Designing a minibinder against a response regulatory domain

The target is a response regulatory domain-containing protein from Actinomycetota.

Target sequence: MSQHPPLRVLVYSDDRDVRAAVLAALGARPHPDLPAFEYIECATEPVVLQHLDGKRPGGRPDLVILDGEAVPVGGLGIARQIKDEIFQAPPVLVLTGRPQDEWLATWSRAEAALPHPIDPLRLAETVIALARGVVAAA

Starting binder: SSEEEEEIERLRERIQELFQRLDRELERLEAEARENGDEEDRRKIKALKRLQYYLFSLYYREPDDPEALRYIIAVLEAALA

Predicted structure:
Amino acid sequence: MSQHPPLRVLVYSDDRDVRAAVLAALGARPHPDLPAFEYIECATEPVVLQHLDGKRPGGRPDLVILDGEAVPVGGLGIARQIKDEIFQAPPVLVLTGRPQDEWLATWSRAEAALPHPIDPLRLAETVIALARGVVAAA
Amino acid sequence: SSEEEEEIERLRERIQELFQRLDRELERLEAEARENGDEEDRRKIKALKRLQYYLFSLYYREPDDPEALRYIIAVLEAALA
């Protein structure tokens, strides 16, 4: 008997290797105390926004991971737009590139920022913490 | 060169300052519009936010191009004038 529906986690990057690294680091169930994760992989900004607007089957994601180094549209601008325009937006984790631009991660209003290259342990710990907040608020 | 790198860093620092000023002004304008809701003020706020998103995207693509950085600065200065 299922206790909870899976958490829907959106992962955005134009680079499929970045998305694969995120999925590999987190797995299907990053922590036994949390629901399983269902991943929504997005390669382009319009698709991310369609999911956040609830225009895709399955509803809105519960947690959003955005690659700040993605091209042509970086995840930091998308994070800021999500926080400005989406009612009760889900928590956002941004993956950052340049240390000199950490002020942009702050301005993005993302709940967390982690630098490239992806450290799987730090990524899992951070996402688990955000996911606990999602579950607690449900 | 070292001189070019120093100029680029000065331009980035200026951009950061101007972005922070614009963000504070937008927060102030939004709070004021929430209480005194003028349609024209709301349109101006939306336009400035969309300009800010665009400038973030341009900055992140071209962080080492001084012409792009100077353009961003000029646009931000005009928006804050």
């Amino acid at each position: 008997m299922s206790q909870h529906p899976p958490l829907r986690v959106l992962v955005y990057s134009d680079d499929r290797d970045v998305r694969a690294a995120v999925l590999a680091a987190l797995g299907a169930r990053p922590h036994p105390d949390l629901p399983a994760f269902e991943y929504i992989e997005c390669a382009t900004e319009p698709v991310v926004l369609q999911h956040l607007d609830g225009k895709r089957p399955g509803g809105r994601p519960d947690l959003v991971i955005l690659d700040g180094e993605a091209v042509p549209v970086g995840g930091l601008g998308i994070a800021r737009q999500i926080k400005d325009e989406i009612f009760q937006a889900p928590p956002v984790l941004v993956l950052t590139g340049r240390p000199q631009d950490e002020w942009l991660a702050t301005w993005s209003r993302a709940e967390a920022a982690l630098p490239h290259p992806i450290d799987p342990l730090r990524l899992a710990e951070t996402v688990i913490a955000l996911a606990r907040g999602v579950v607690a608020a449900a | 060169s070292s001189e070019e790198e120093e100029e680029i860093e000065r331009l980035r620092e200026r951009i950061q300052e101007l972005f922070q000023r614009l963000d504070r002004e937008l927060e102030r304008l939004e709070a004021e519009a929430r209480e005194n809701g003028d349609e024209e003020d709301r349109r101006k706020i939306k336009a400035l936010k969309r300009l800010q998103y665009y400038l973030f995207s341009l900055y992140y693509r071209e962080p080492d191009d001084p012409e792009a950085l100077r353009y961003i600065i000029a646009v931000l200065e005009a928006a804050l004038a």

All structures and changes in binding here come from computation, not measurement.

1. Problem: What happens with asparagine in place of both Gln16 and Gln20, in the binder's first helix? Solution: This is predicted to be very harmful. Gln16 originally rests on target Trp103, while Gln20 has no steady partner. The new design cannot be placed reliably, so the cause is unclear, and the start remains the incumbent.

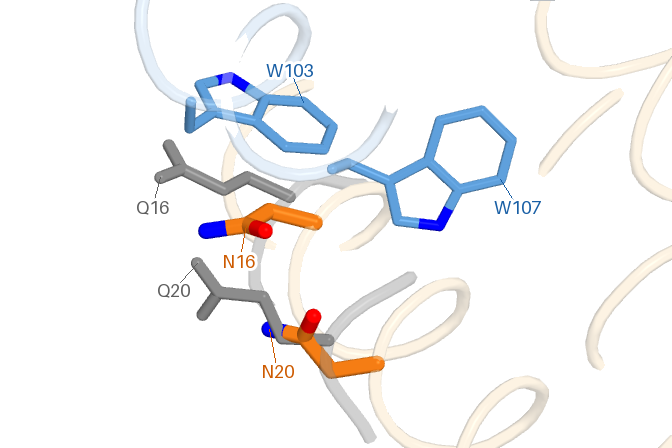
Asparagine in place of Gln16 and Gln20, with old side chains gray, new ones orange, and target Trp103 and Trp107 blue. These views use one predicted model apiece and draw its polar contacts as dashes; the text goes by what most predictions agree on, which may be fewer bonds.

2. Problem: What about glutamate in place of Arg12 and tyrosine in place of Gln20? Solution: The pair is predicted to be harmless but no help, so the incumbent stays. Glutamate removes a positive charge near target Arg98 without finding a partner, and tyrosine only grazes target Trp103, Thr106 and Trp107.

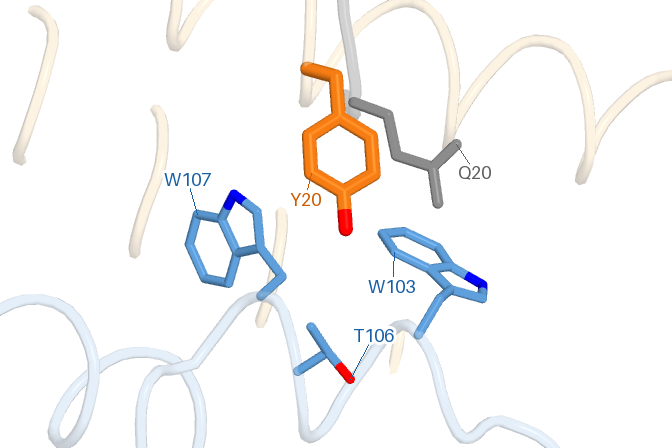
Tyrosine in place of Gln20, with target Trp103, Thr106 and Trp107.

3. Problem: How does isoleucine in place of Gln20 fare alongside aspartate in place of Tyr53, in the second helix? Solution: Severe harm is predicted, and both are dropped. Tyr53 lies against target Arg80 and Gln81 and hydrogen-bonds to Asp84. Aspartate might repel that acid, but no dependable structure emerges to check.

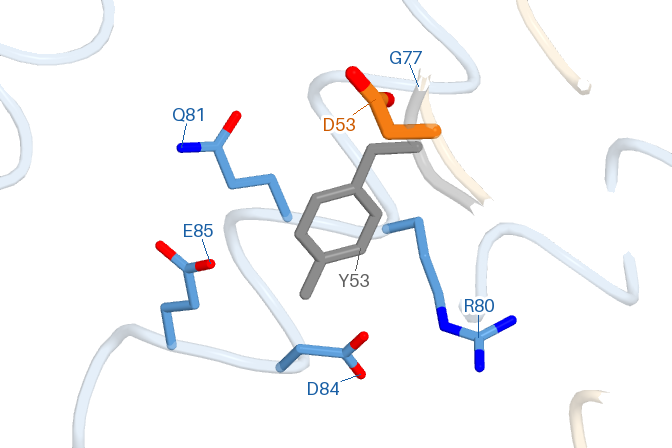
Aspartate in place of Tyr53, with target Arg80, Gln81 and Asp84.

4. Problem: What follows from histidine in place of Arg12 and arginine in place of Gln52? Solution: The design is predicted to be harmful and is set aside. Gln52 only brushes target Trp107 beforehand, and the new binding position is too uncertain to explain the loss.

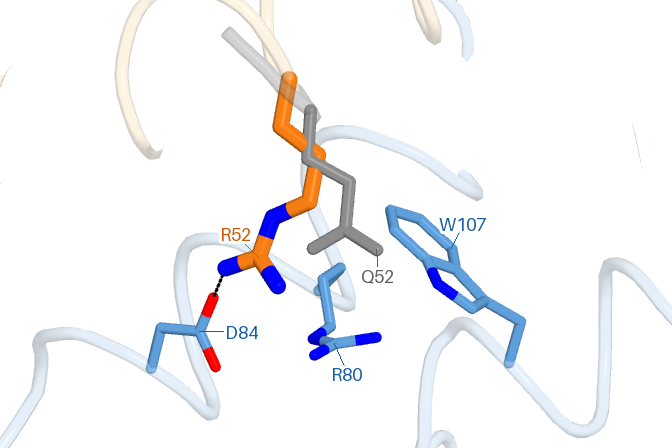
Arginine in place of Gln52, with target Arg80, Asp84 and Trp107.

5. Problem: What if the second helix takes methionine in place of Phe56 and histidine in place of Arg61? Solution: This is predicted to be helpful and becomes the incumbent. Flexible methionine keeps phenylalanine's hydrophobic contacts with target Trp103, Leu104 and Trp107. Where Arg61 skimmed target Pro72, histidine hydrogen-bonds to the target's Ala70 backbone and leans on Val71. Either swap could be responsible.

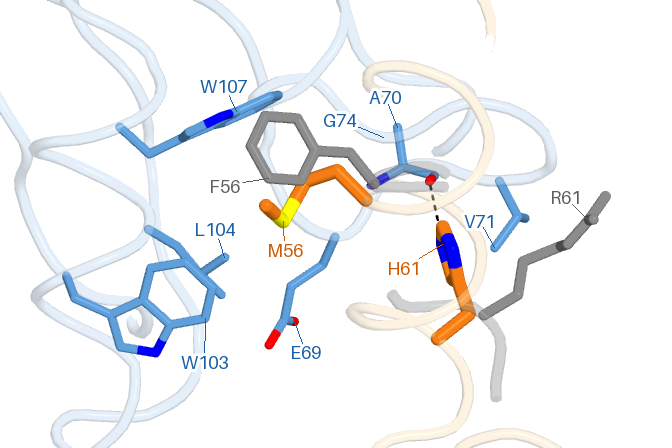
Methionine in place of Phe56 and histidine in place of Arg61, with target Ala70, Val71, Trp103, Leu104 and Trp107.

6. Problem: How about isoleucine in place of Lys49 and histidine in place of Arg50? Solution: Predicted to be very harmful, the pair is discarded. Lys49 sits against target Asp84, and Arg50 forms a salt bridge with target Glu85. Removing both positive charges might matter in this design, though no reliable complex emerges.

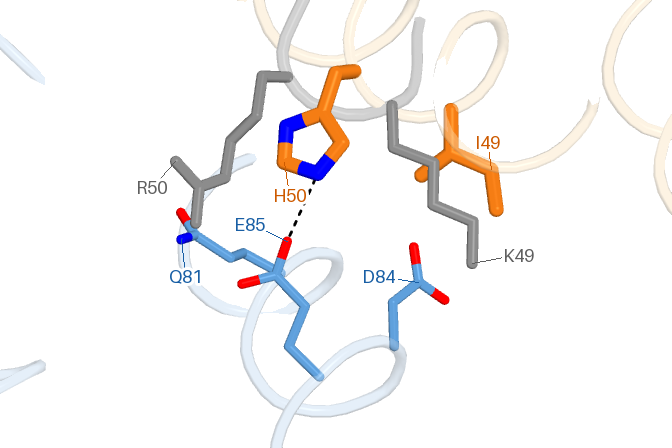
Isoleucine in place of Lys49 and histidine in place of Arg50, with target Asp84 and Glu85.

7. Problem: What comes of valine in place of Lys49 and serine in place of Tyr60? Solution: The swaps are predicted to be harmful, and the incumbent holds. Tyr60 nestles among target Gly68, Glu69, Leu76 and Leu104 and hydrogen-bonds to the Gly97 backbone. Serine hardly reaches this pocket, probably leaving it underfilled, while valine loses most contact with target Asp84.

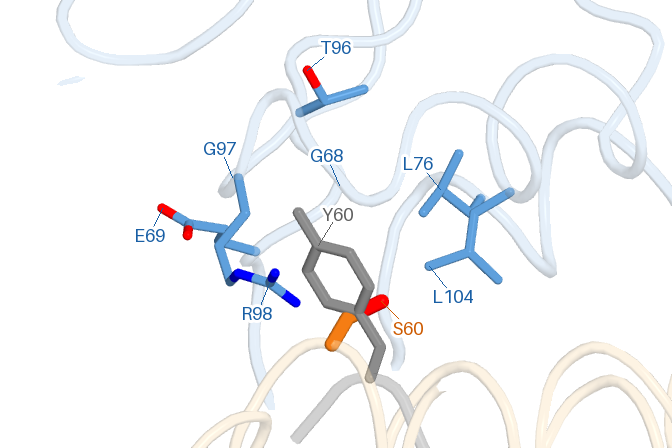
Serine in place of Tyr60, with target Gly68, Leu76, Gly97 and Leu104.

8. Problem: And proline in place of Arg50, with arginine in place of Tyr60? Solution: The predicted harm is large, so neither stays. Arg60 forms salt bridges with target Glu69 and Asp101 but lacks tyrosine's backbone hydrogen bond. Proline gives up the bridge to target Glu85 and may distort the binder's helix.

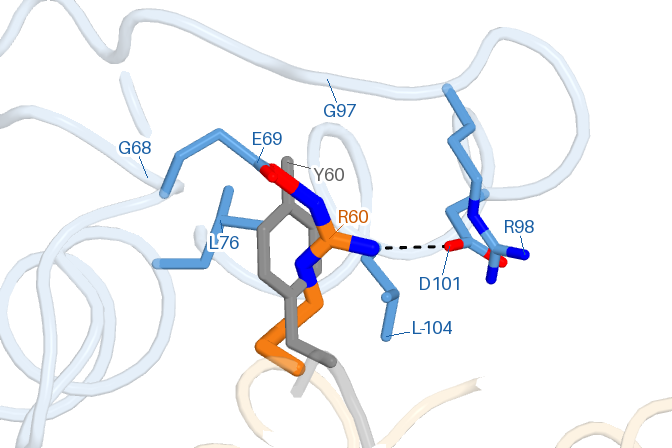
Arginine in place of Tyr60, with target Glu69 and Asp101.

9. Problem: What do valine in place of Ser57 and leucine in place of Tyr60 do? Solution: They are predicted to be strongly harmful and are dropped. Valine has no hydroxyl to keep serine's hydrogen bond to the target's Pro72 backbone, and leucine only skims target Leu76 and Leu104. Binder Arg50 also loses its salt bridge.

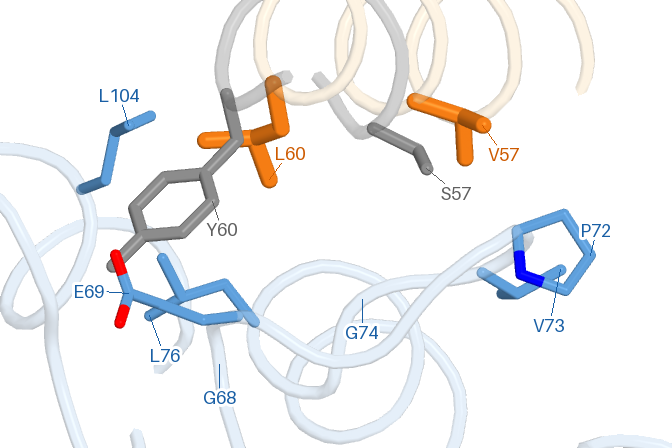
Valine in place of Ser57 and leucine in place of Tyr60, with target Pro72, Leu76 and Leu104.

10. Problem: What happens with histidine in place of Arg50 and asparagine in place of Ser57? Solution: This design is predicted to be very helpful and takes over as incumbent. Asparagine keeps the bond to the target's Pro72 backbone, adds one to Gly74 and rests on Val73, so its amide seems to suit this loop. His50 trades the salt bridge with target Glu85 for a hydrogen bond. Since His50 also appears in design 6, it is evidently tolerated in some settings.

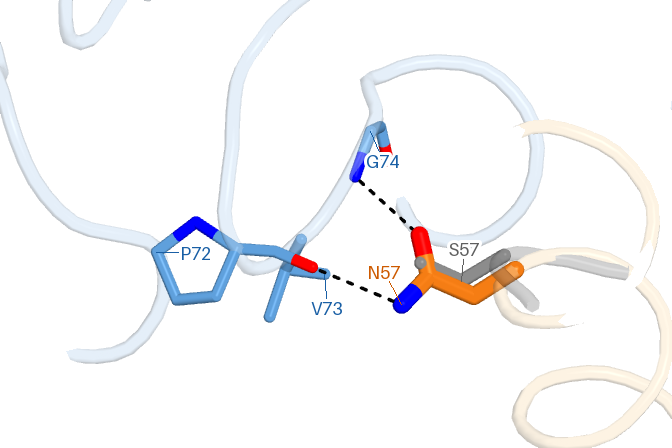
Asparagine in place of Ser57, with target Pro72, Val73 and Gly74.

11. Problem: How do glycine in place of Asp23 and tryptophan in place of Tyr60 fare? Solution: Together they are predicted to be very harmful, and the incumbent stands. Tryptophan still fills the pocket, bonding to the target backbone at Gly68 instead of Gly97. Glycine forfeits salt bridges with target Arg80 and Arg109 and may loosen the first helix, so tryptophan need not be the cause.

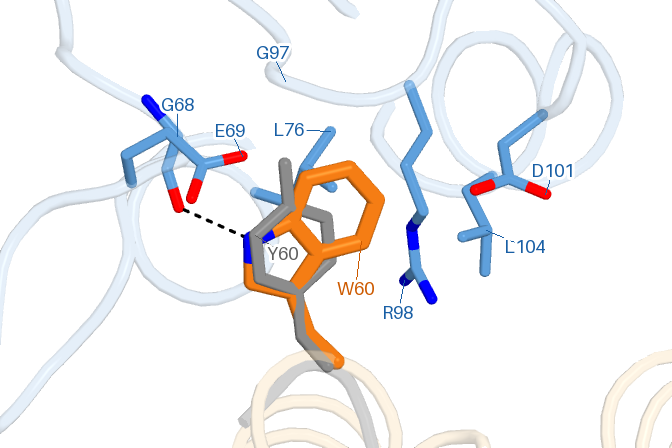
Tryptophan in place of Tyr60, with target Gly68, Glu69 and Gly97.

12. Problem: What about phenylalanine in place of Tyr53 and aspartate in place of Asn57? Solution: Heavy harm is predicted, and neither is kept. Lacking a hydroxyl, the ring loses its bond to target Asp84 and shifts to target Val73 and Gly77. Aspartate loses asparagine's bonds to the target loop, plausibly because it cannot donate hydrogen bonds.

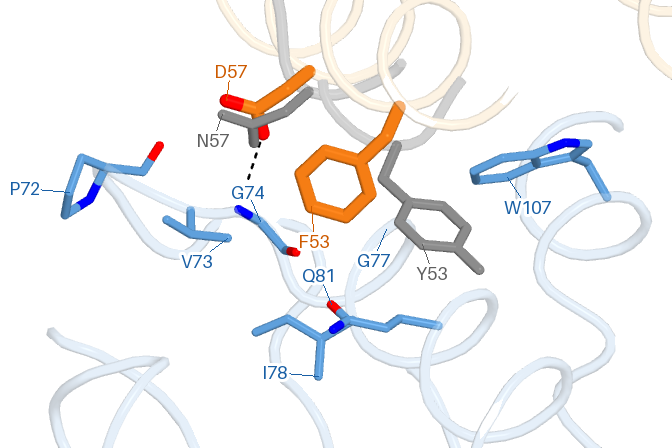
Phenylalanine in place of Tyr53 and aspartate in place of Asn57, with target Pro72, Val73, Gly74 and Gly77.

13. Problem: What results from glutamine in place of Lys49 and serine in place of Gln52? Solution: The pair is predicted to be helpful, giving a new incumbent. Glutamine stays against target Asp84, while serine surrenders a hydrogen bond to target Trp107. The benefit may be indirect: binder Phe19 now meets that tryptophan, and binder Lys46 forms a salt bridge with target Glu85.

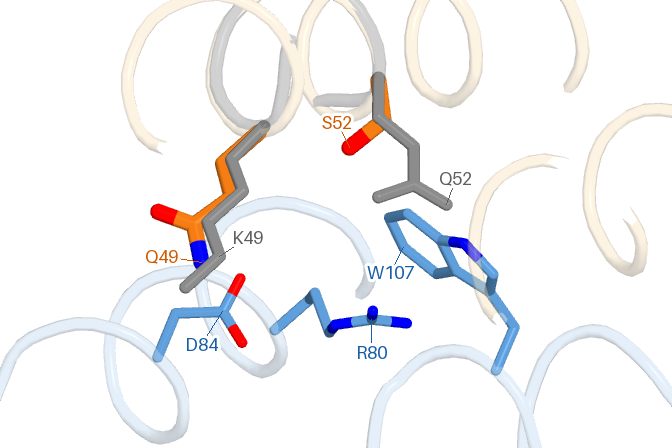
Glutamine in place of Lys49 and serine in place of Gln52, with target Asp84 and Trp107.

14. Problem: What of lysine in place of Gln16 and glycine in place of Arg43? Solution: The predicted effect is neutral, leaving the incumbent unchanged. Lysine lies on target Trp103 as glutamine does, perhaps because both are long enough to reach. Binder position 43 has no lasting target contact either way.

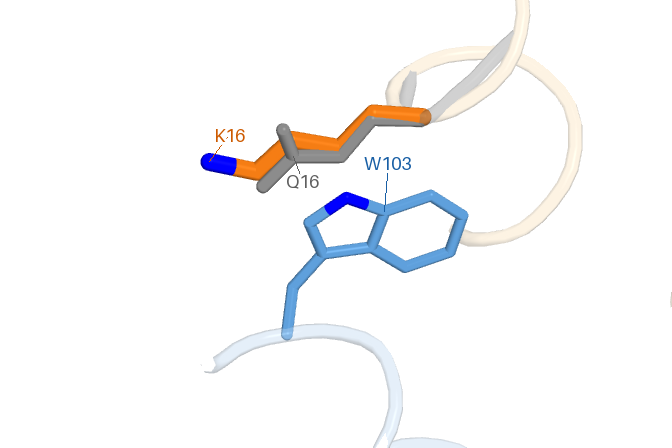
Lysine in place of Gln16, with target Trp103.

15. Problem: How does the binder respond to lysine in place of Leu26 and tyrosine in place of Met56? Solution: The design is predicted to be harmful and is passed over. Leu26 brushes target Arg80, where lysine brings a potentially repulsive charge. Tyrosine gains a bond to the target's Leu76 backbone but leaves Trp103.

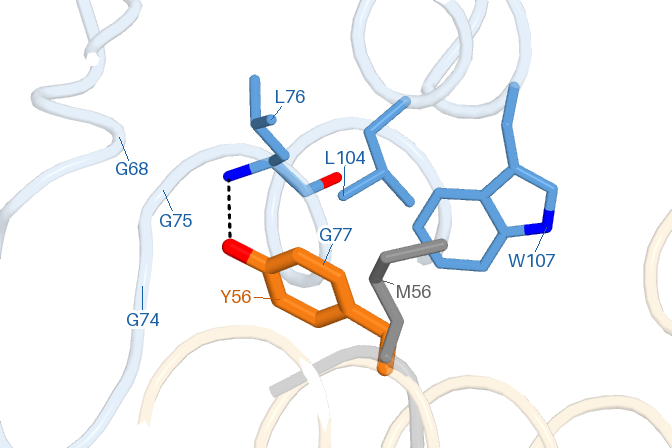
Tyrosine in place of Met56, with target Leu76, Leu104 and Trp107.

16. Problem: What changes with methionine in place of Leu29 and valine in place of Tyr59? Solution: These swaps are predicted to be harmful, so the incumbent stays. Neither residue at binder position 29 engages the target. Valine keeps tyrosine's contact with target Leu104 but loses Trp103, suggesting that it is too small to span both.

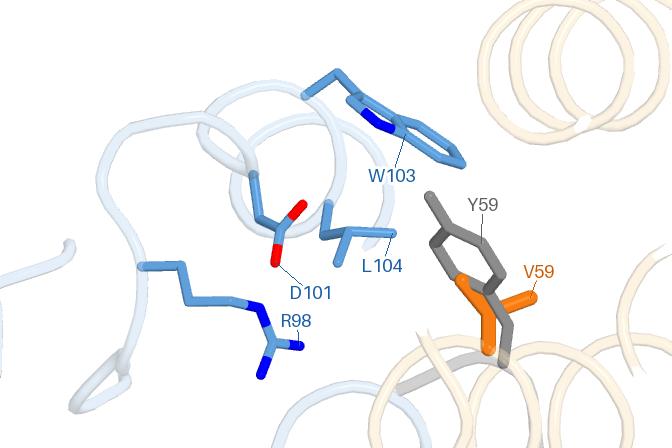
Valine in place of Tyr59, with target Trp103 and Leu104.

The best overall is design 13, predicted to bind far better than the start. It carries Gln49, His50, Ser52, Met56, Asn57 and His61.

Final binder: SSEEEEEIERLRERIQELFQRLDRELERLEAEARENGDEEDRRKIKALQHLSYYLMNLYYHEPDDPEALRYIIAVLEAALA

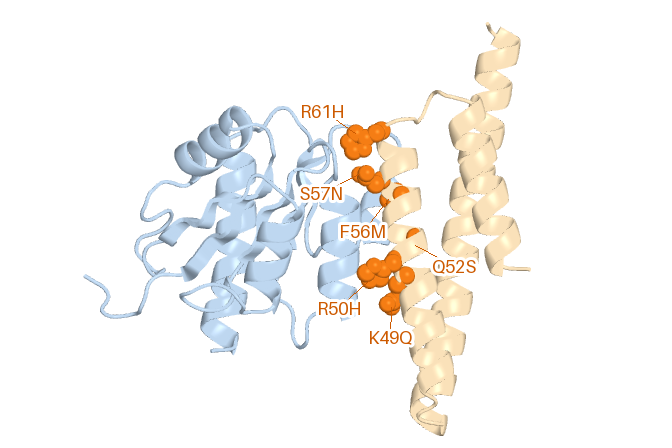
The final complex, with the target pale blue, the binder pale orange and side chains that differ from the start as orange spheres.

What does this target want? Swaps come in pairs, so each preference is an inference. The predictions favor hydrophobic cover for target Trp103, Leu104 and Trp107, supplied by binder Phe19, a flexible Met56 and a large Tyr59. They favor tyrosine at binder positions 53 and 60, combining ring packing with hydrogen bonds. Binder Asn57 and His61 provide polar groups that bond to the target's loop backbone between Ala70 and Gly74.

Around this core, the predictions favor an acid at binder position 23, facing target Arg80 and Arg109, and positive or polar residues at binder positions 46, 49 and 50, facing target Asp84 and Glu85. On the binder, they argue against replacing the interface tyrosines, putting valine or isoleucine at 49, putting valine or aspartate at 57, adding positive charge at 26, or trading a salt-bridging helix residue for proline or glycine.